Side-chain swaps in a minibinder against a Dietzia metallopeptidase

The target was an M23 family metallopeptidase from Dietzia.

Target sequence: MSSPLPGPVSVSTPFDPPAQRWLPGHRGVDLAGTVLASVRAPADGTVLFAGAVGGRPVLSIDHGGGVRTTYEPVRATVRAGDPVIEGVEVGRLLAGHPGCPVEACLHWGARVTSGDPSGDDDDYVDPLSLLADSERPIRLKPTRPGDGAG

Starting binder, a 67-residue minibinder: MKDIDIEIMPDDKYKNGLRLHWVYGIVILDSGEVKLVEKEFYLSEIPTKYEIKRAKREIYNLALKLQ

This is the structural model for those sequences.
């Protein structure tokens, strides 16, 4: 996959899965951006959903192989059912993501289905672990990619 | 229904020390039509696994009524 935002990846809130099963965490990553920055498909797929949830615009893409990604807040330029190709624009970044310390932040979530129809807990992965090595942010001690998850 | 994708989205609104979360399902009906089911929940600032499971179950049950 490639980064959904233009330019270098800048993490505002890291992926922070619960340290223990019963604890909460951050089930995606927040990337720093600017209002109306182009949001691009990180991989080929089909748009699953584009619309408002609680007044905030949400975009979701099904990449096949049980992989789905979510983007918030994004004003989609695509519609549900549309095919998308890696690197093409799928929307524009808006302000308003809670806890964002800069002009705008993109919440980028990734799920891998376990085959359990209940949609249970082992589905979330760090989206940064899905990036090609050349696209990953340079950190002194990066969060481990989801080892063995795929 | 053919499939459902359930997510939780926090908001900056509080009630009695709890934070508003929008819990929603992107429902794919057997016809291929895509529908949204959503409900607001006041949960812990960072929701617990129990709170998440309960909220997702409520959304799943609402989605079953679309059939």
């Amino acid at each position: 996959m490639s980064s959904p935002l233009p330019g270098p990846v800048s993490v505002s809130t890291p992926f922070d899965p619960p340290a223990q099963r019963w604890l909460p965490g951050h089930r995606g990553v927040d990337l720093a951006g600017t209002v109306l920055a182009s949001v691009r498909a990180p991989a080929d797929g089909t748009v699953l959903f584009a619309g408002a949830v609680g007044g905030r615009p949400v975009l979701s893409i099904d990449h096949g192989g049980g992989v789905r990604t979510t983007y918030e807040p994004v004003r989609a330029t695509v519609r549900a059912g549309d095919p998308v190709i890696e690197g093409v624009e799928v929307g524009r970044l808006l302000a308003g993501h809670p806890g964002c310390p800069v002009e705008a932040c993109l919440h980028w979530g990734a799920r891998v289905t376990s085959g359990d129809p209940s949609g249970d807990d082992d589905d979330y992965v760090d989206p940064l672990s899905l990036l090609a090595d050349s696209e990953r942010p340079i950190r002194l001690k990066p969060t481990r990619p989801g080892d063995g998850a795929g | 229904m053919k499939d459902i994708d359930i997510e939780i989205m926090p908001d900056d609104k509080y009630k009695n020390g709890l934070r508003l979360h929008w819990v929603y399902g992107i429902v794919i009906l057997d016809s291929g039509e895509v529908k949204l089911v959503e409900k607001e929940f006041y949960l812990s600032e960072i929701p617990t696994k129990y709170e998440i499971k309960r909220a997702k179950r409520e959304i799943y049950n609402l989605a079953l009524k679309l059939q």

All structures and outcomes here were computed, not measured, so read every effect on binding as a prediction.

The first design, D11L/I26Y, brought a predicted loss in complex formation with the target. It removed a negative charge from a binder loop and put a large aromatic ring on the third strand. Neither it nor the starting binder had a reliable placement on the target, so contacts could not explain the loss. The start remained the incumbent, the best design so far.

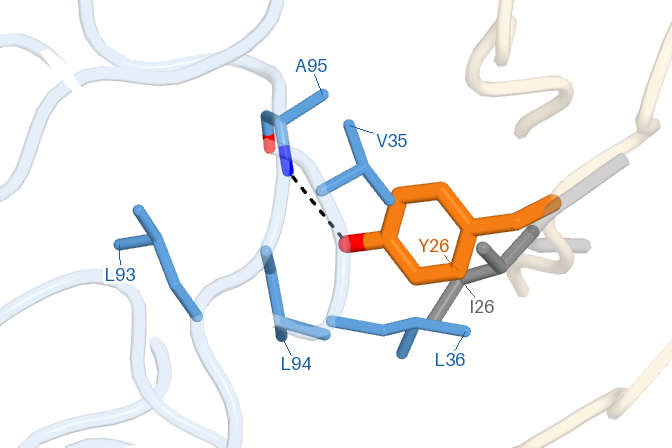
I26Y near target Val35, Leu36 and Leu93, with the old binder laid onto the new pose and the old side chain gray, the new one orange and target residues blue. Dashes in these pictures mark polar contacts in a single prediction; the discussion ignores those that don't recur across predictions.

Under M9Q/I26Y, the interface was predicted to become weaker. A greasy methionine on the first strand turned polar, and again no trustworthy pose emerged. Tyr26 was common to both losses, but it was never tested alone and could not be singled out.

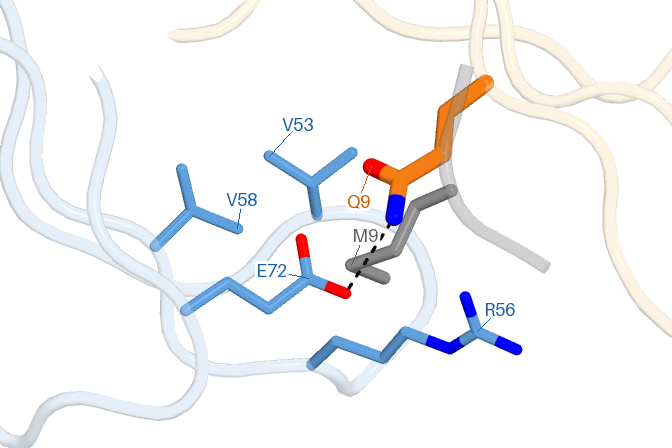
M9Q with target Val53, Arg56, Val58 and Glu72.

Once D5W/D12E/F41R was introduced, the modelled interaction stayed about the same. These swaps traded an acid for a bulky ring on the first strand, lengthened a loop acid and charged a hydrophobic site on the fourth strand. With the pose still uncertain, the tie said little about any of them, and none was kept.

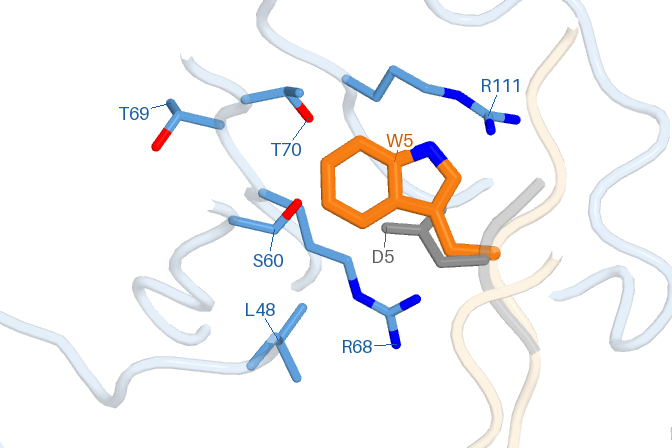
D5W with target Leu48, Arg68 and Arg111.

For D12F/E38Q, the predicted verdict was neutral. Each swap removed a negative charge, one in a loop and one on the fourth strand, but the binder still did not settle on the target. The incumbent stood.

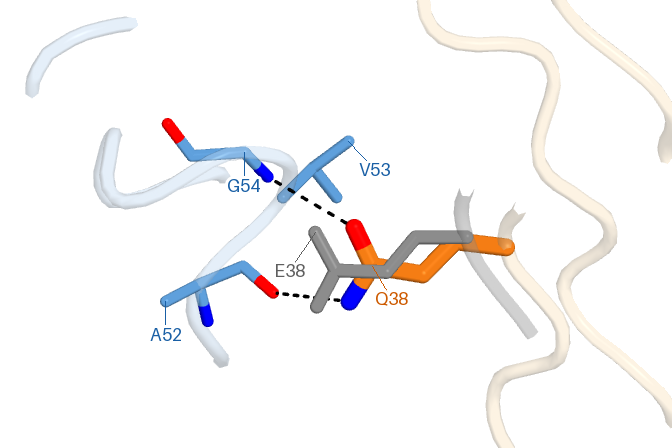
E38Q with target Ala52, Val53 and Gly54.

E7S/Y24K came out as a loss in predicted binding. A small hydroxyl replaced an acid on the first strand, and a flexible positive side chain replaced a ring on the third. There were no dependable contacts to account for the result, and both swaps were dropped.

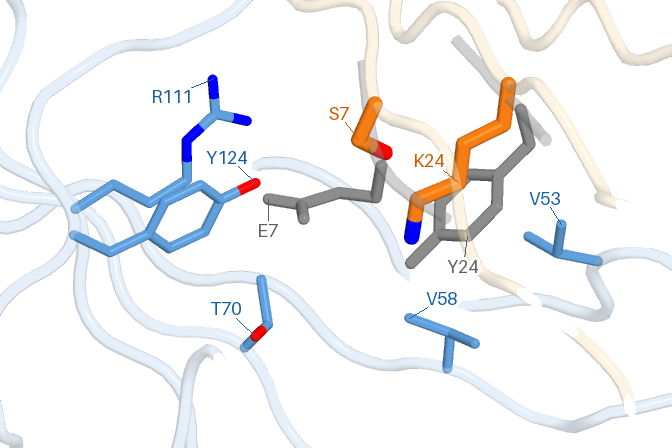
Y24K and E7S with target Val53, Thr70, Arg111 and Tyr124.

Under I26V, the computed interface became neither stronger nor weaker. The model did now place the binder with confidence, with its Val26 resting against target Leu48 and Phe49. Valine keeps the branched, strand-friendly shape of isoleucine with one carbon fewer, but this did not displace the incumbent.

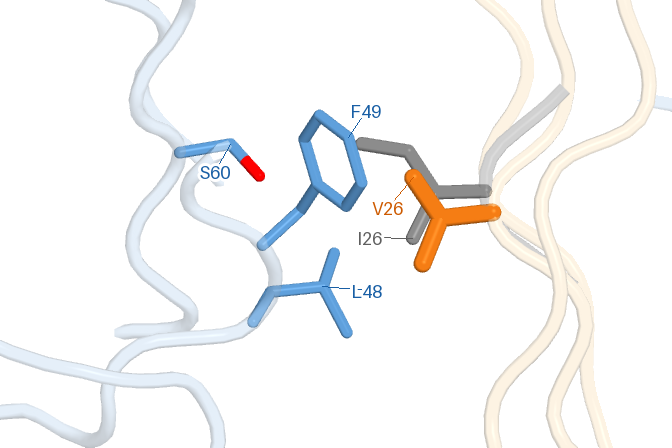
I26V with target Leu48, Phe49 and Ser60.

Once D11K was introduced, the predicted interaction weakened. Because this swap came alone, the loss could be assigned to binder position 11, where a negative loop residue had become positive. The pose was too uncertain to show why, and Asp11 stayed.

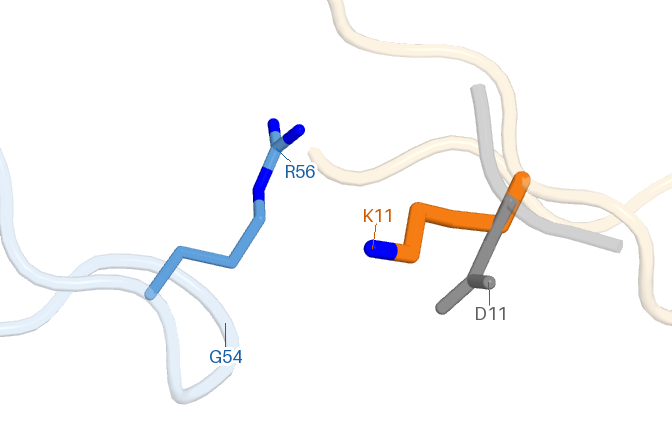
D11K near target Gly54 and Arg56, with the old binder laid onto the new pose.

The predicted verdict on E7N/E45D was a gain. The binder took up a defined pose in which Asn7, on its first strand, hydrogen-bonded to target Arg111, while Asp45, in a loop, made no lasting contact. A short, neutral amide can both donate and accept hydrogen bonds, which may suit this site, although the swaps were not tested separately. This design became the incumbent.

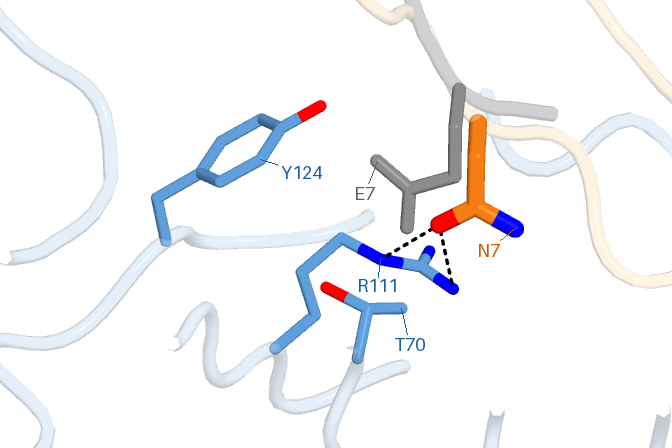
E7N with target Thr70, Arg111 and Tyr124.

D12V/P47W/I52R meant a predicted loss for the complex. In the incumbent, Asp12 lay against target Pro98, the backbone of Pro47 hydrogen-bonded to target Arg27, and Ile52 on the helix grazed the same arginine. The swaps left no reliable pose. Adding bulk and positive charge near an arginine may have been unfavorable, but the cause remained unresolved and the incumbent stood.

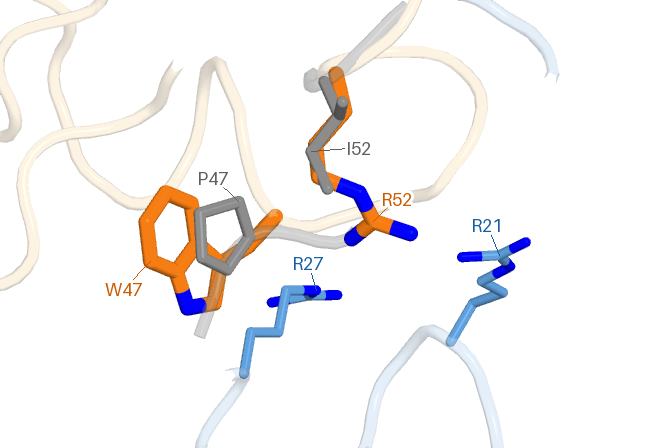
P47W and I52R near target Arg21 and Arg27, with the variant laid onto the earlier design's pose.

Under L36I/E38H/K53I, the modelled interface weakened. On the binder's fourth strand, Leu36 had packed against target Phe49 and Val53, and Glu38 had hydrogen-bonded to the backbone of target Gly54; helix residue Lys53 had only brushed target Asp120. Afterwards the placement was uncertain. Isoleucine branches closer to the backbone than leucine, and histidine offers different hydrogen-bond geometry from glutamate, so either might have spoiled the fit. All three swaps were discarded.

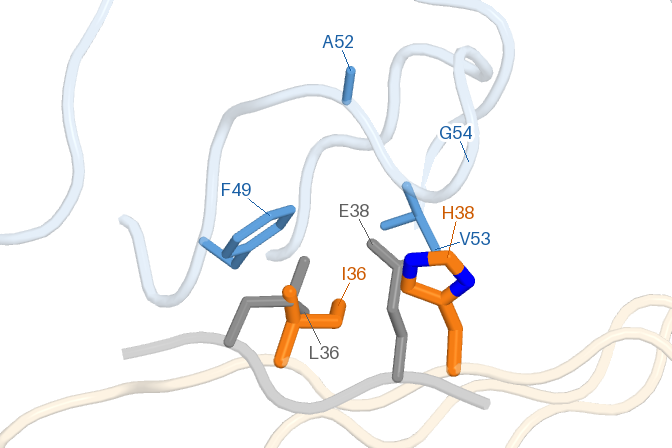
L36I and E38H with target Phe49, Ala52, Val53 and Gly54.

Once I26V/I46P was introduced, the predicted interaction strengthened greatly. Val26 covered target Leu48 and Phe49 just as Ile26 had. In a binder loop, Ile46 had touched target Pro24 and Gly25, whereas Pro46 nestled against target Pro18, Leu23 and Pro24. Elsewhere, Asn7 gained a hydrogen bond to target Tyr124, and Lys49 a salt bridge to target Asp122.

Proline restricts the backbone and offers a compact nonpolar ring, a plausible match for these proline-rich target loops. The earlier tie for I26V also pointed toward Pro46, but it came from a different background and could not settle the credit. Both swaps entered the incumbent.

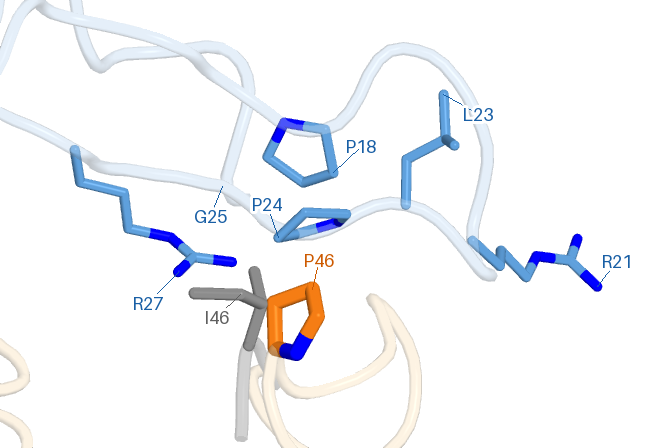
I46P with target Pro18, Leu23, Pro24 and Gly25.

For P10D/D12F, the computed verdict was neutral. On the first strand, Asp10 kept the backbone hydrogen bond from position 10 to target Arg56 and added a salt bridge to target Arg27, against which binder Ile8 now packed. Phe12 extended the loop's contact from target Pro98 to Gly99, and binder Lys56 no longer sat near the like charge of target Arg111. However, Met9 lost its packing on target Glu72, and Pro46 its packing on target Pro24. Gains and losses may have cancelled, and the incumbent was unchanged.

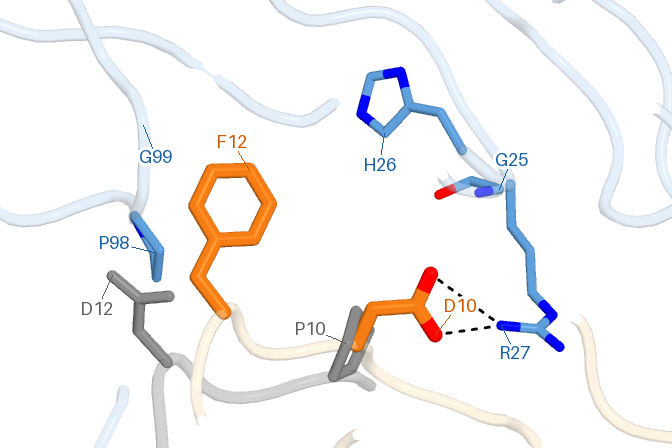
P10D and D12F with target Arg27, Pro98 and Gly99.

D5W/D11L produced a large predicted loss in complex formation. Binder Asp5 had packed against target Leu48 and Arg68 and formed salt bridges with target Arg68 and Arg111, while Asp11 had paired with target Arg56. Tryptophan and leucine cannot form salt bridges, and the defined pose disappeared. Lost charge pairing was the likely cause, though its division between the two sites was unknown. Both aspartates stayed.

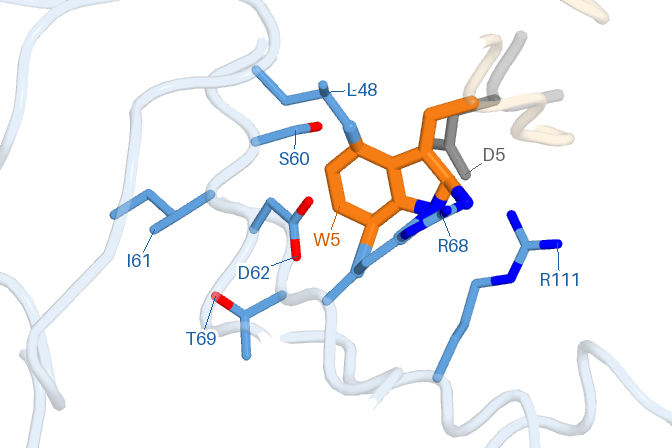
D5W with target Leu48, Arg68 and Arg111.

Under P10D/K35R/E38Q, the interface was predicted to become stronger. Asp10 again bridged to target Arg27 and kept its backbone bond to target Arg56, while position 35 made no lasting contact as lysine or arginine. Glu38 had hydrogen-bonded to the backbone of target Gly54, and Gln38 bonded to that of Ala52 as well. An amide can donate to backbone carbonyls, which a charged carboxylate cannot.

Binder Ile8 again met target Arg27 and binder Lys56 left target Arg111, while the contacts of Pro46 with target Pro24 and of Lys49 with target Asp122 lapsed. P10D and E38Q had each appeared in a tie with other partners, so no single swap could claim the gain. All three joined the incumbent.

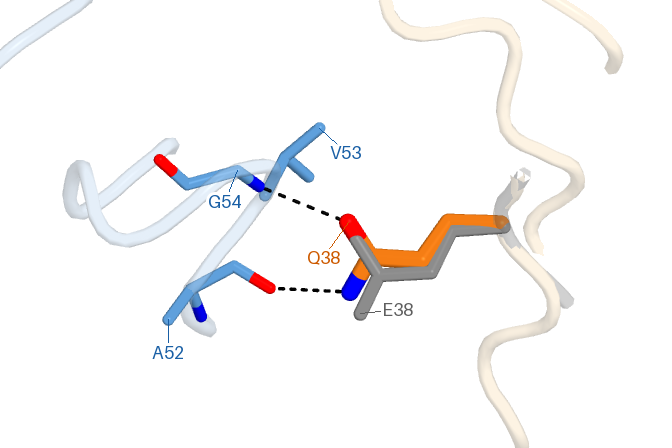
E38Q with target Ala52, Val53 and Gly54.

Once P47D was introduced, the modelled interaction strengthened. Pro47, in a binder loop, had by now only grazed target Arg27. Asp47 formed a salt bridge with it and packed against target Pro18, and binder Arg19 gained a hydrogen bond to the backbone of target Gly25. This lone swap suggested that Arg27 favored another acidic partner alongside Asp10, and it was carried forward.

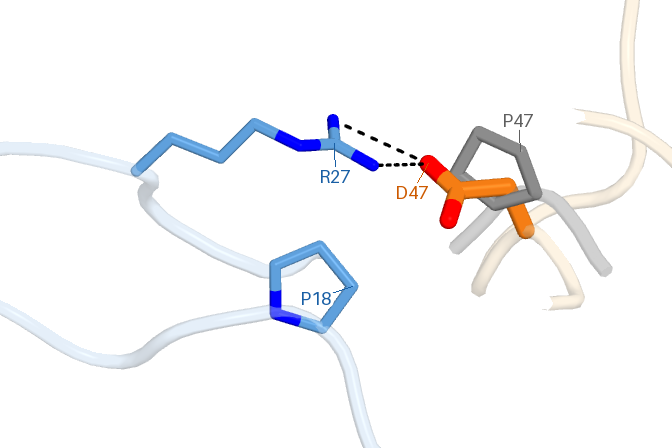
P47D with target Pro18 and Arg27.

The predicted verdict on L36A was a heavy loss. Binder Leu36 had spanned target Phe49 and Val53, but alanine reached only Phe49. Binder Ile8, Met9 and Asp45 also lost their packing on target Arg27, Glu72 and Pro24, respectively, while Lys49 and Ile52 came against target Trp22. Leucine's reach into the hydrophobic patch probably helped to seat the whole binder, so it was retained.

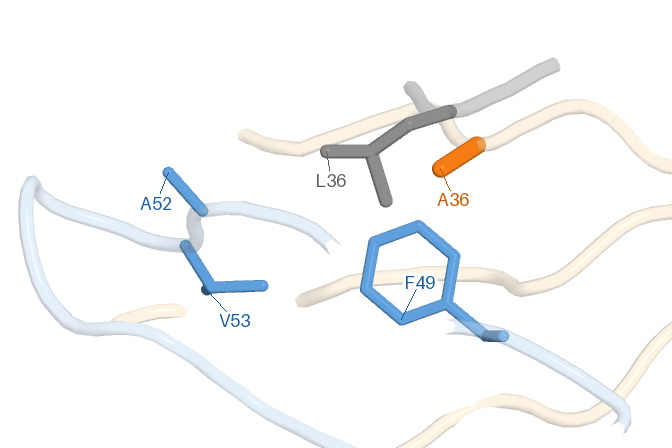
L36A with target Phe49, Ala52 and Val53.

D3Y/D11Y led to a large loss in predicted binding. On the first strand, Asp3 had made no steady contact, and Tyr3 only skimmed target Leu48 and Arg68. Tyr11 lay against target Arg56 but gave up the salt bridge of Asp11. Binder Asp10 lost its backbone bond to that arginine, and Ile8 and Asp12 lost their packing on target Arg27 and Pro98, although Lys49 touched target Trp22. Neither swap was kept. Every design replacing Asp11, whether with leucine, lysine or tyrosine, had fared worse, consistent with a need for negative charge there.

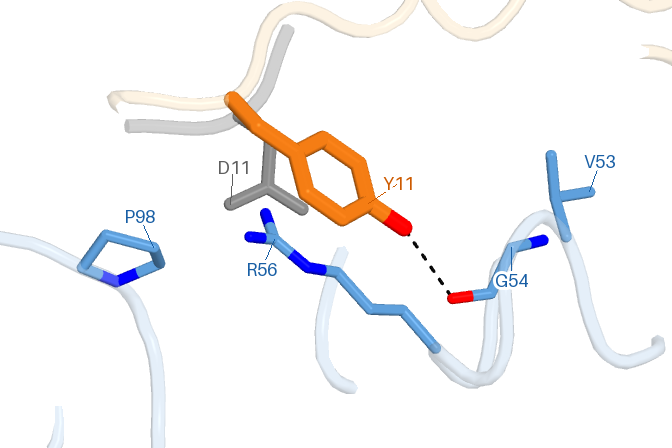
D11Y with target Val53, Gly54, Arg56 and Pro98.

The best design overall was the incumbent carrying E7N/P10D/I26V/K35R/E38Q/E45D/I46P/P47D. It had a confidently modelled interface and was predicted to bind far better than the start.

Final binder: MKDIDINIMDDDKYKNGLRLHWVYGVVILDSGEVRLVQKEFYLSDPDTKYEIKRAKREIYNLALKLQ

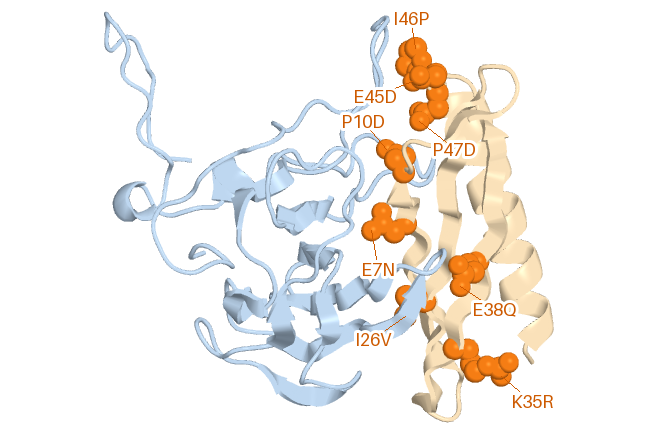
The whole final complex, with the target pale blue, the binder pale orange and side chains that differ from the start as orange spheres.

The predictions favor a binder that meets this target's arginines with acids: Asp5 for target Arg68 and Arg111, Asp11 for target Arg56, and Asp10 and Asp47 for target Arg27. They also favor nonpolar cover for target Leu48, Phe49 and Val53. Leu36 is the best-supported part of that cover, joined by Met9, Tyr24 and a modest branched residue such as Val26.

Other favored features arrived in combined swaps and are less certain. These are a short amide at binder position 7, finally hydrogen-bonded to target Thr70 and Tyr124; a longer amide at 38 for the backbone of target Ala52 and Gly54; and proline at 46, which ended up against target Arg21. The predictions argue against shrinking Leu36, making position 11 positive, or trading the arginine-paired aspartates for hydrophobic bulk.